The target is the flagellar transcriptional regulator FlhD from Burkholderia mallei.

Target sequence: MSATSEMLAEINEVNLSYLLLAQRLLREDKAMGMFRMGISEELADVLVNLTLAQTVKLAASNQMLCRFRFDDHALLSSLADKGRSSAVSHAHSAILMAGQPVESLR

Starting minibinder sequence: MSARQRRIRRHIRLFLFAIPHFFPGADLDMIQDMLDDLDDPSISEREILRRFRDFAEELEKDNPGVGDFYDDFMDFLFS

Every structure here is predicted, and every binding outcome is computed from those structures rather than measured.

The first variant changes F to D at binder position 76, in helix 4, where the ring rests against the target's K57. The substitution greatly enhances predicted affinity. D76 keeps that contact and adds a salt bridge, so a negative charge probably suits the lysine better than a hydrophobic ring does. This becomes the best design so far.

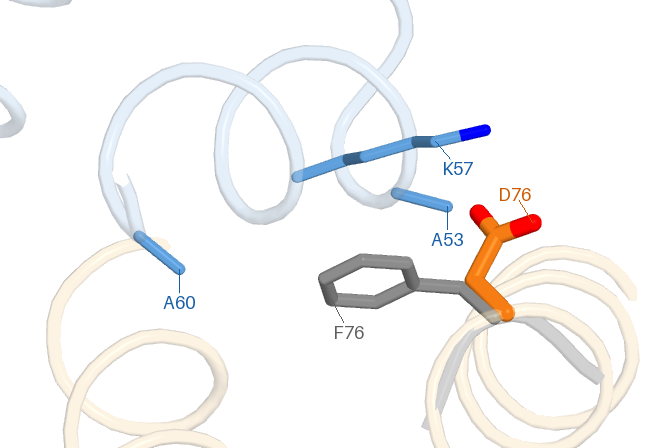
F to D at position 76 near target A53, K57 and A60, with the old side chain gray, the new one orange and target residues blue. Throughout, dashed lines are the polar contacts of just the one model drawn; the text follows the consensus of the predictions, so the two can differ.

Next come L to T at position 14 and F to V at position 15, both in helix 1. L14 nestles among the target's N12, E13, L16, V56, A59 and A60, while F15 touches its L52. Predicted affinity is sharply diminished versus the best design so far. No reliable bound arrangement emerges. Smaller side chains plausibly leave hydrophobic surface uncovered, though neither substitution can be blamed alone.

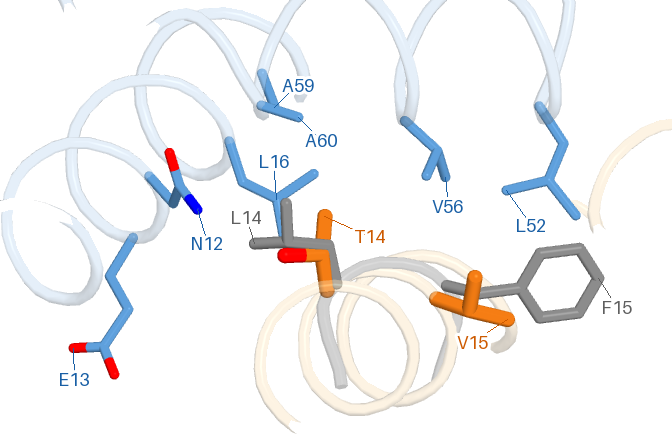
L to T at position 14 and F to V at position 15, near target L16, L52 and V56.

A to M at position 18 lengthens a small helix 1 side chain that sits against target L52. With methionine in place, predicted binding falls steeply. The binder cannot be placed with confidence, perhaps because there is too little room for a long side chain.

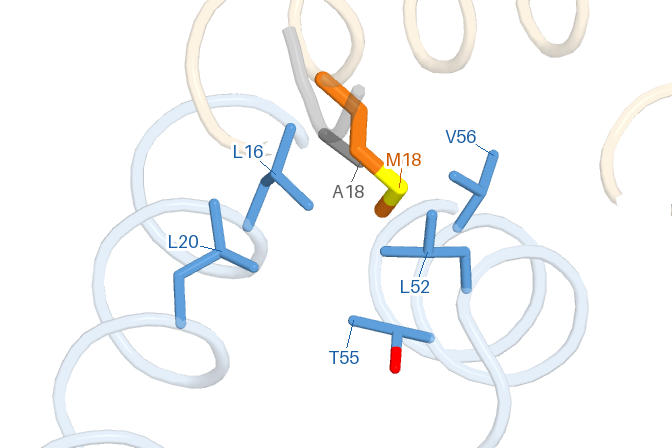
A to M at position 18, near target L16, L20 and L52.

Another variant pairs F to K at position 17 with D to E at position 72. F17 lies against target E13 and L16, while D72, in helix 4, grazes target A53. The modelled complex appears more stable than that of the best design so far, and both substitutions carry forward. K17 forms a salt bridge with target E13, and E72 settles against A53. Charge pairing is a likely contributor, but the two effects are not separated.

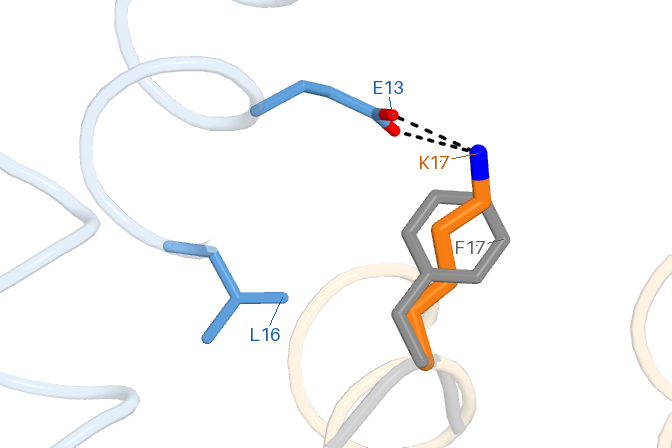
F to K at position 17, near target E13 and L16.

In helix 4, F to I at position 69 comes with E to H at position 72. F69 contacts target T51, L52 and A53, and E72 also meets A53. The pair is about neutral for predicted affinity and is not kept. I69 retains only L52, H72 stays on A53, and binder A18 and H21 gain contact with target L16 and Q23. The ring at 69 may be dispensable.

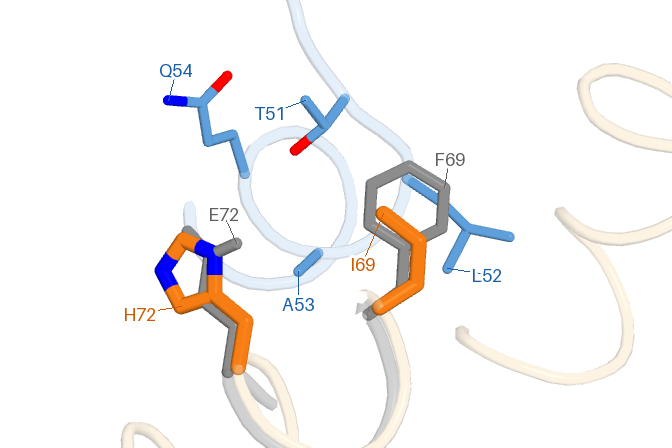
F to I at position 69 and E to H at position 72, near target T51 through Q54.

Q to D at position 5 and I to V at position 19 both alter helix 1. Q5 has no consistent partner, and I19 only brushes target L52. Predicted affinity is retained, and the best design so far stands. Neither new residue engages the target any further, which probably explains the indifference.

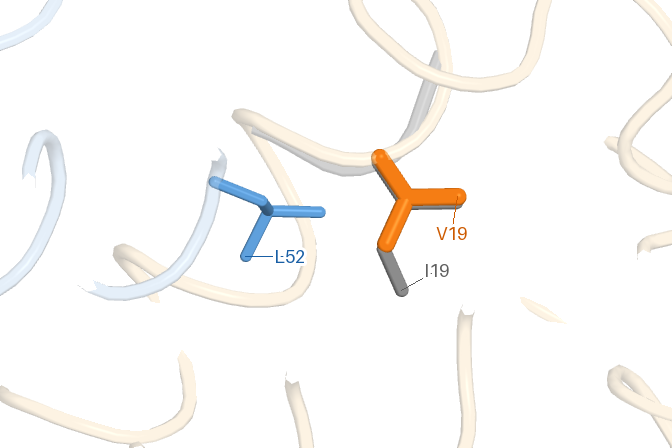
I to V at position 19, near target L52.

The next variant combines R to F at position 10 with F to H at position 22, both in helix 1. R10 touches target L8 and A9 and hydrogen bonds to N12, while F22 spans target L20, Q23, T51, L52 and T55. With both in place, predicted binding drops heavily.

F10 meets target A9, N12 and E13, but H22 keeps only L52. Despite some new contacts elsewhere, the binder loses K17's salt bridge and H21's hydrogen bond to target Q23. A smaller, more polar ring at 22 may fill its site poorly, although position 10 could share the blame.

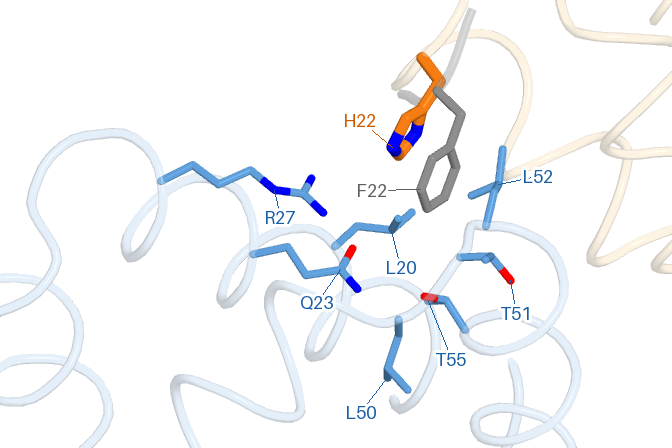
F to H at position 22, near target L20, Q23, L52 and T55.

E to L at position 72 removes a charge beside target A53. The modelled complex appears about as stable as before, so E72 stays. Leucine still contacts A53, while binder L14 and A18 lose touch with target V56 and L52. The charge at 72 seems to matter little.

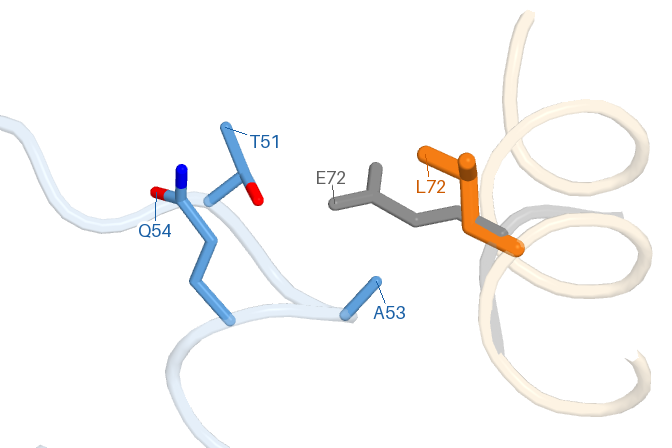
E to L at position 72, near target T51, A53 and Q54.

R to H at position 13 replaces a helix 1 residue that hardly reaches target E13. The substitution is roughly neutral for predicted affinity and is set aside. H13 hydrogen bonds to that glutamate, but binder K17 loses its salt bridge to it. One polar interaction may simply replace another.

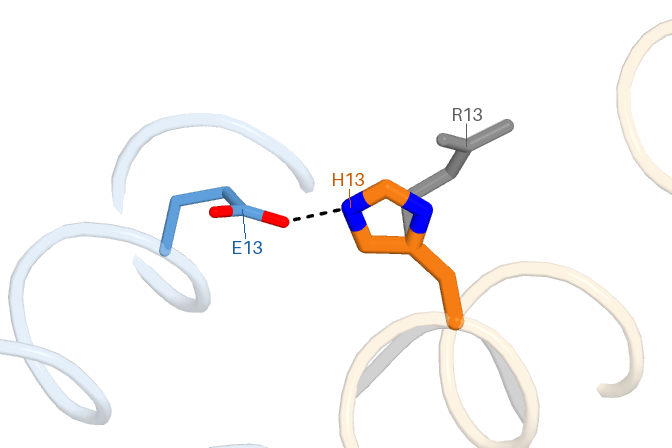
R to H at position 13, near target E13.

E to S at position 72 shortens the side chain resting on target A53. Predicted affinity holds, leaving the best design so far unchanged. Serine only skims A53, suggesting that this contact contributes little.

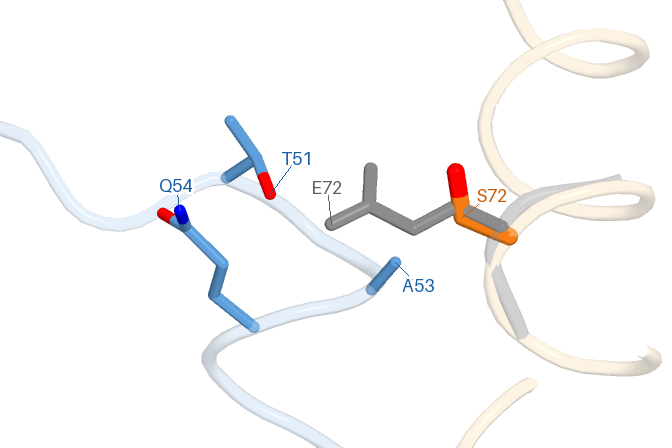
E to S at position 72, near target T51, A53 and Q54.

R to M at position 10 arrives with F to M at position 69. The arginine engages target L8, A9 and N12, and the phenylalanine covers target T51 through A53. Predicted binding stays level, and neither is adopted. M10 keeps A9 and N12 without the hydrogen bond, M69 keeps T51 and L52, and binder E72 gains a hydrogen bond to T51. Flexible methionines may preserve enough of the packing.

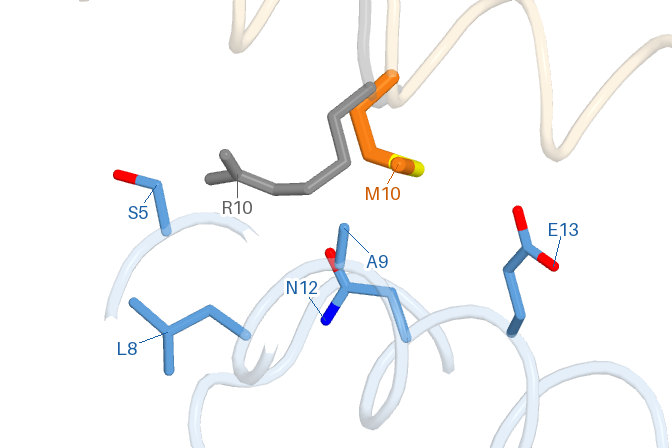
R to M at position 10, near target L8, A9 and N12.

F to W at position 22 enlarges the ring lying among target L20, Q23, T51, L52 and T55. Carrying tryptophan, the modelled complex appears less stable. W22 contacts target L50, T51 and L52 instead, while binder H21 loses its hydrogen bond to Q23 and binder F23 leaves L52. The larger ring probably cannot sit as phenylalanine does and disturbs its neighbors.

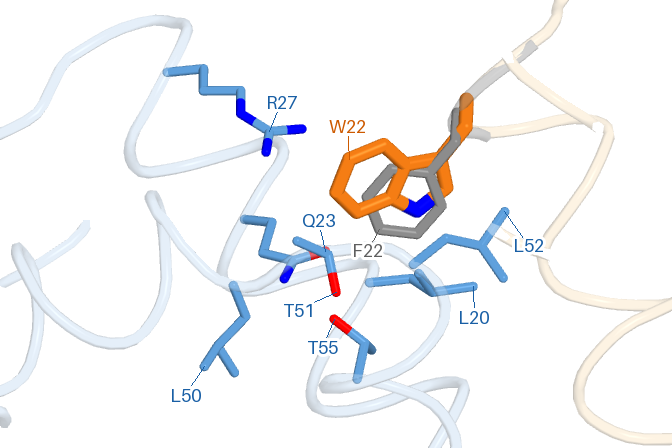
F to W at position 22, near target L20, Q23, L50 and L52.

Also in helix 1, R to H at position 6 joins A to V at position 18. R6 grazes target S5, and A18 sits on target L52. Together they greatly reduce predicted affinity. H6 touches target M1 and hydrogen bonds to S5, and V18 adds target L16, yet binder F15 loses L52 and K17 loses its salt bridge. Crowding at 18 would fit the earlier methionine result, though valine is not tested alone.

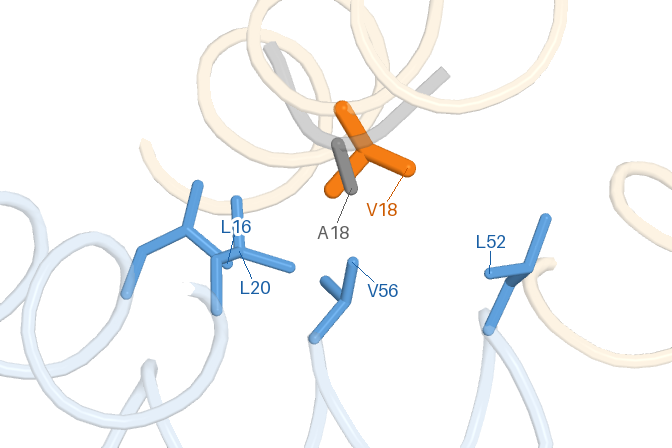
A to V at position 18, near target L16, L20, L52 and V56.

I to M at position 19 puts a longer, unbranched side chain where isoleucine just reaches target L52. Predicted affinity is slightly diminished. M19 makes fuller contact with L52, so the contacts do not explain the dip.

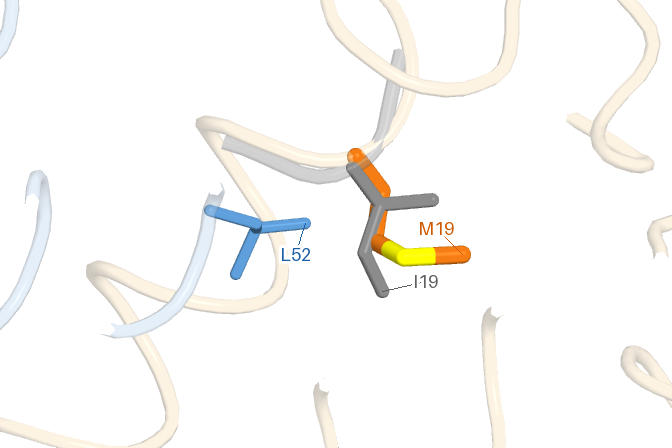
I to M at position 19, near target L52.

Next are L to E at position 14 and F to W at position 15. L14 occupies the patch around target L16, V56, A59 and A60, with F15 on target L52. Predicted binding falls sharply, and no dependable complex is modelled. Burying a charge near target E13 could be costly, as could the extra bulk at 15.

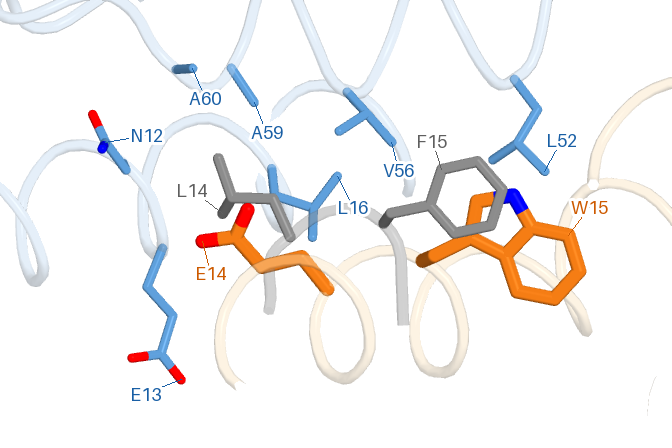
L to E at position 14 and F to W at position 15, near target E13, L16, L52 and V56.

H to F at position 21 replaces a helix 1 residue that leans on target L20 and hydrogen bonds to Q23. The modelled complex appears slightly less stable. F21 touches target L20, Q23, R24 and R27 but cannot form that bond, and binder F22 loses Q23. Wider contact apparently does not quite repay those losses.

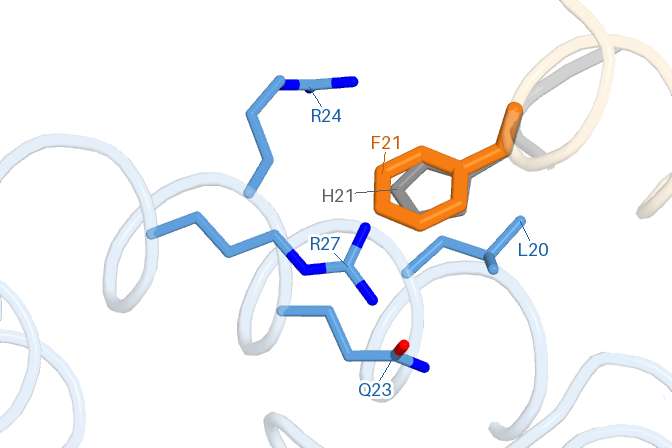
H to F at position 21, near target L20, Q23, R24 and R27.

F to A at position 69 removes the ring covering target T51, L52 and A53. The substitution slightly enhances predicted affinity and carries forward. A69 only brushes L52 and A53, so added contact is not the reason. A small residue might let the surrounding interface settle more easily.

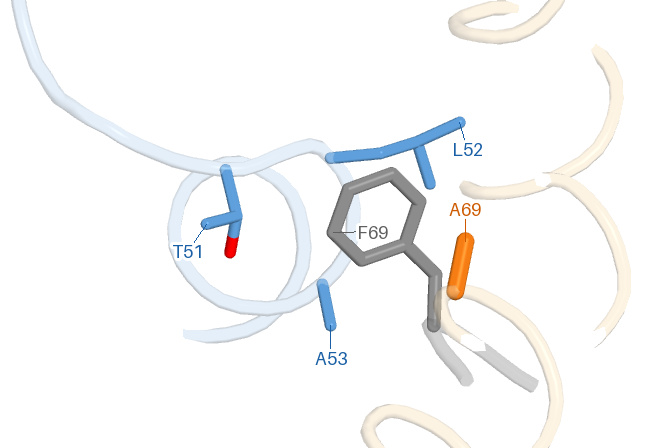
F to A at position 69, near target T51, L52 and A53.

K to R at position 17 exchanges the lysine that lies against target E13 and forms a salt bridge with it. Predicted affinity is about the same, so lysine stays. R17 preserves the bridge, and binder R6 gains contact with target M1. Either positive side chain seems to serve.

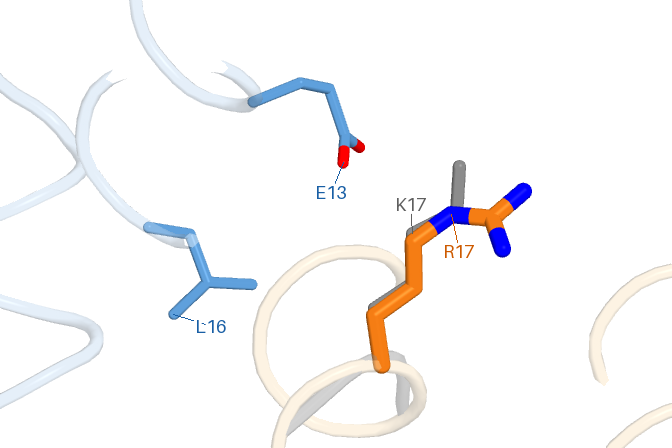
K to R at position 17, near target E13 and L16.

The best design overall carries F to K at position 17, F to A at position 69, D to E at position 72 and F to D at position 76. Its interface is confidently modelled, and its predicted binding ranks far above the start.

Final sequence: MSARQRRIRRHIRLFLKAIPHFFPGADLDMIQDMLDDLDDPSISEREILRRFRDFAEELEKDNPGVGDAYDEFMDDLFS

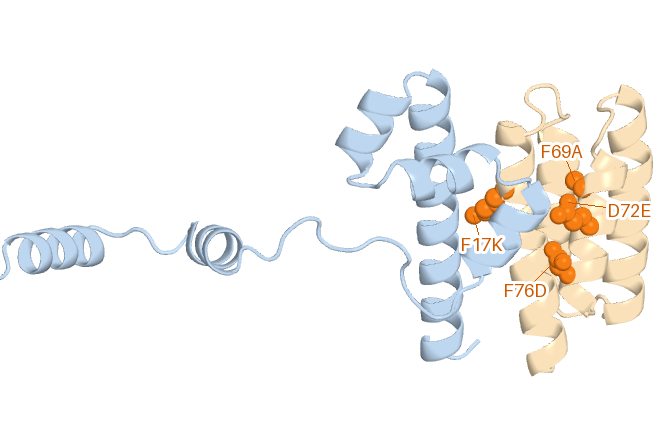
The final complex, with the target pale blue, the binder pale orange and side chains that differ from the start as orange spheres.

Against FlhD, the predictions favor a closely fitted hydrophobic face on binder helix 1. That means leucine at 14 against target L16, V56, A59 and A60, phenylalanine at 15 and a small alanine at 18 against target L52, and phenylalanine at 22 reaching target L20 and T55. The evidence for 14 and 15 comes only from paired substitutions.

Around that core, they favor polar partners: most clearly aspartate at 76 for target K57, then histidine at 21 for target Q23, and probably a positive residue at 17 for target E13. Alanine has a slight edge at 69, and position 72 tolerates varied side chains. The predictions argue against enlarging 18, replacing the ring at 22 with a bigger or possibly a more polar one, and making 14 polar while resizing 15.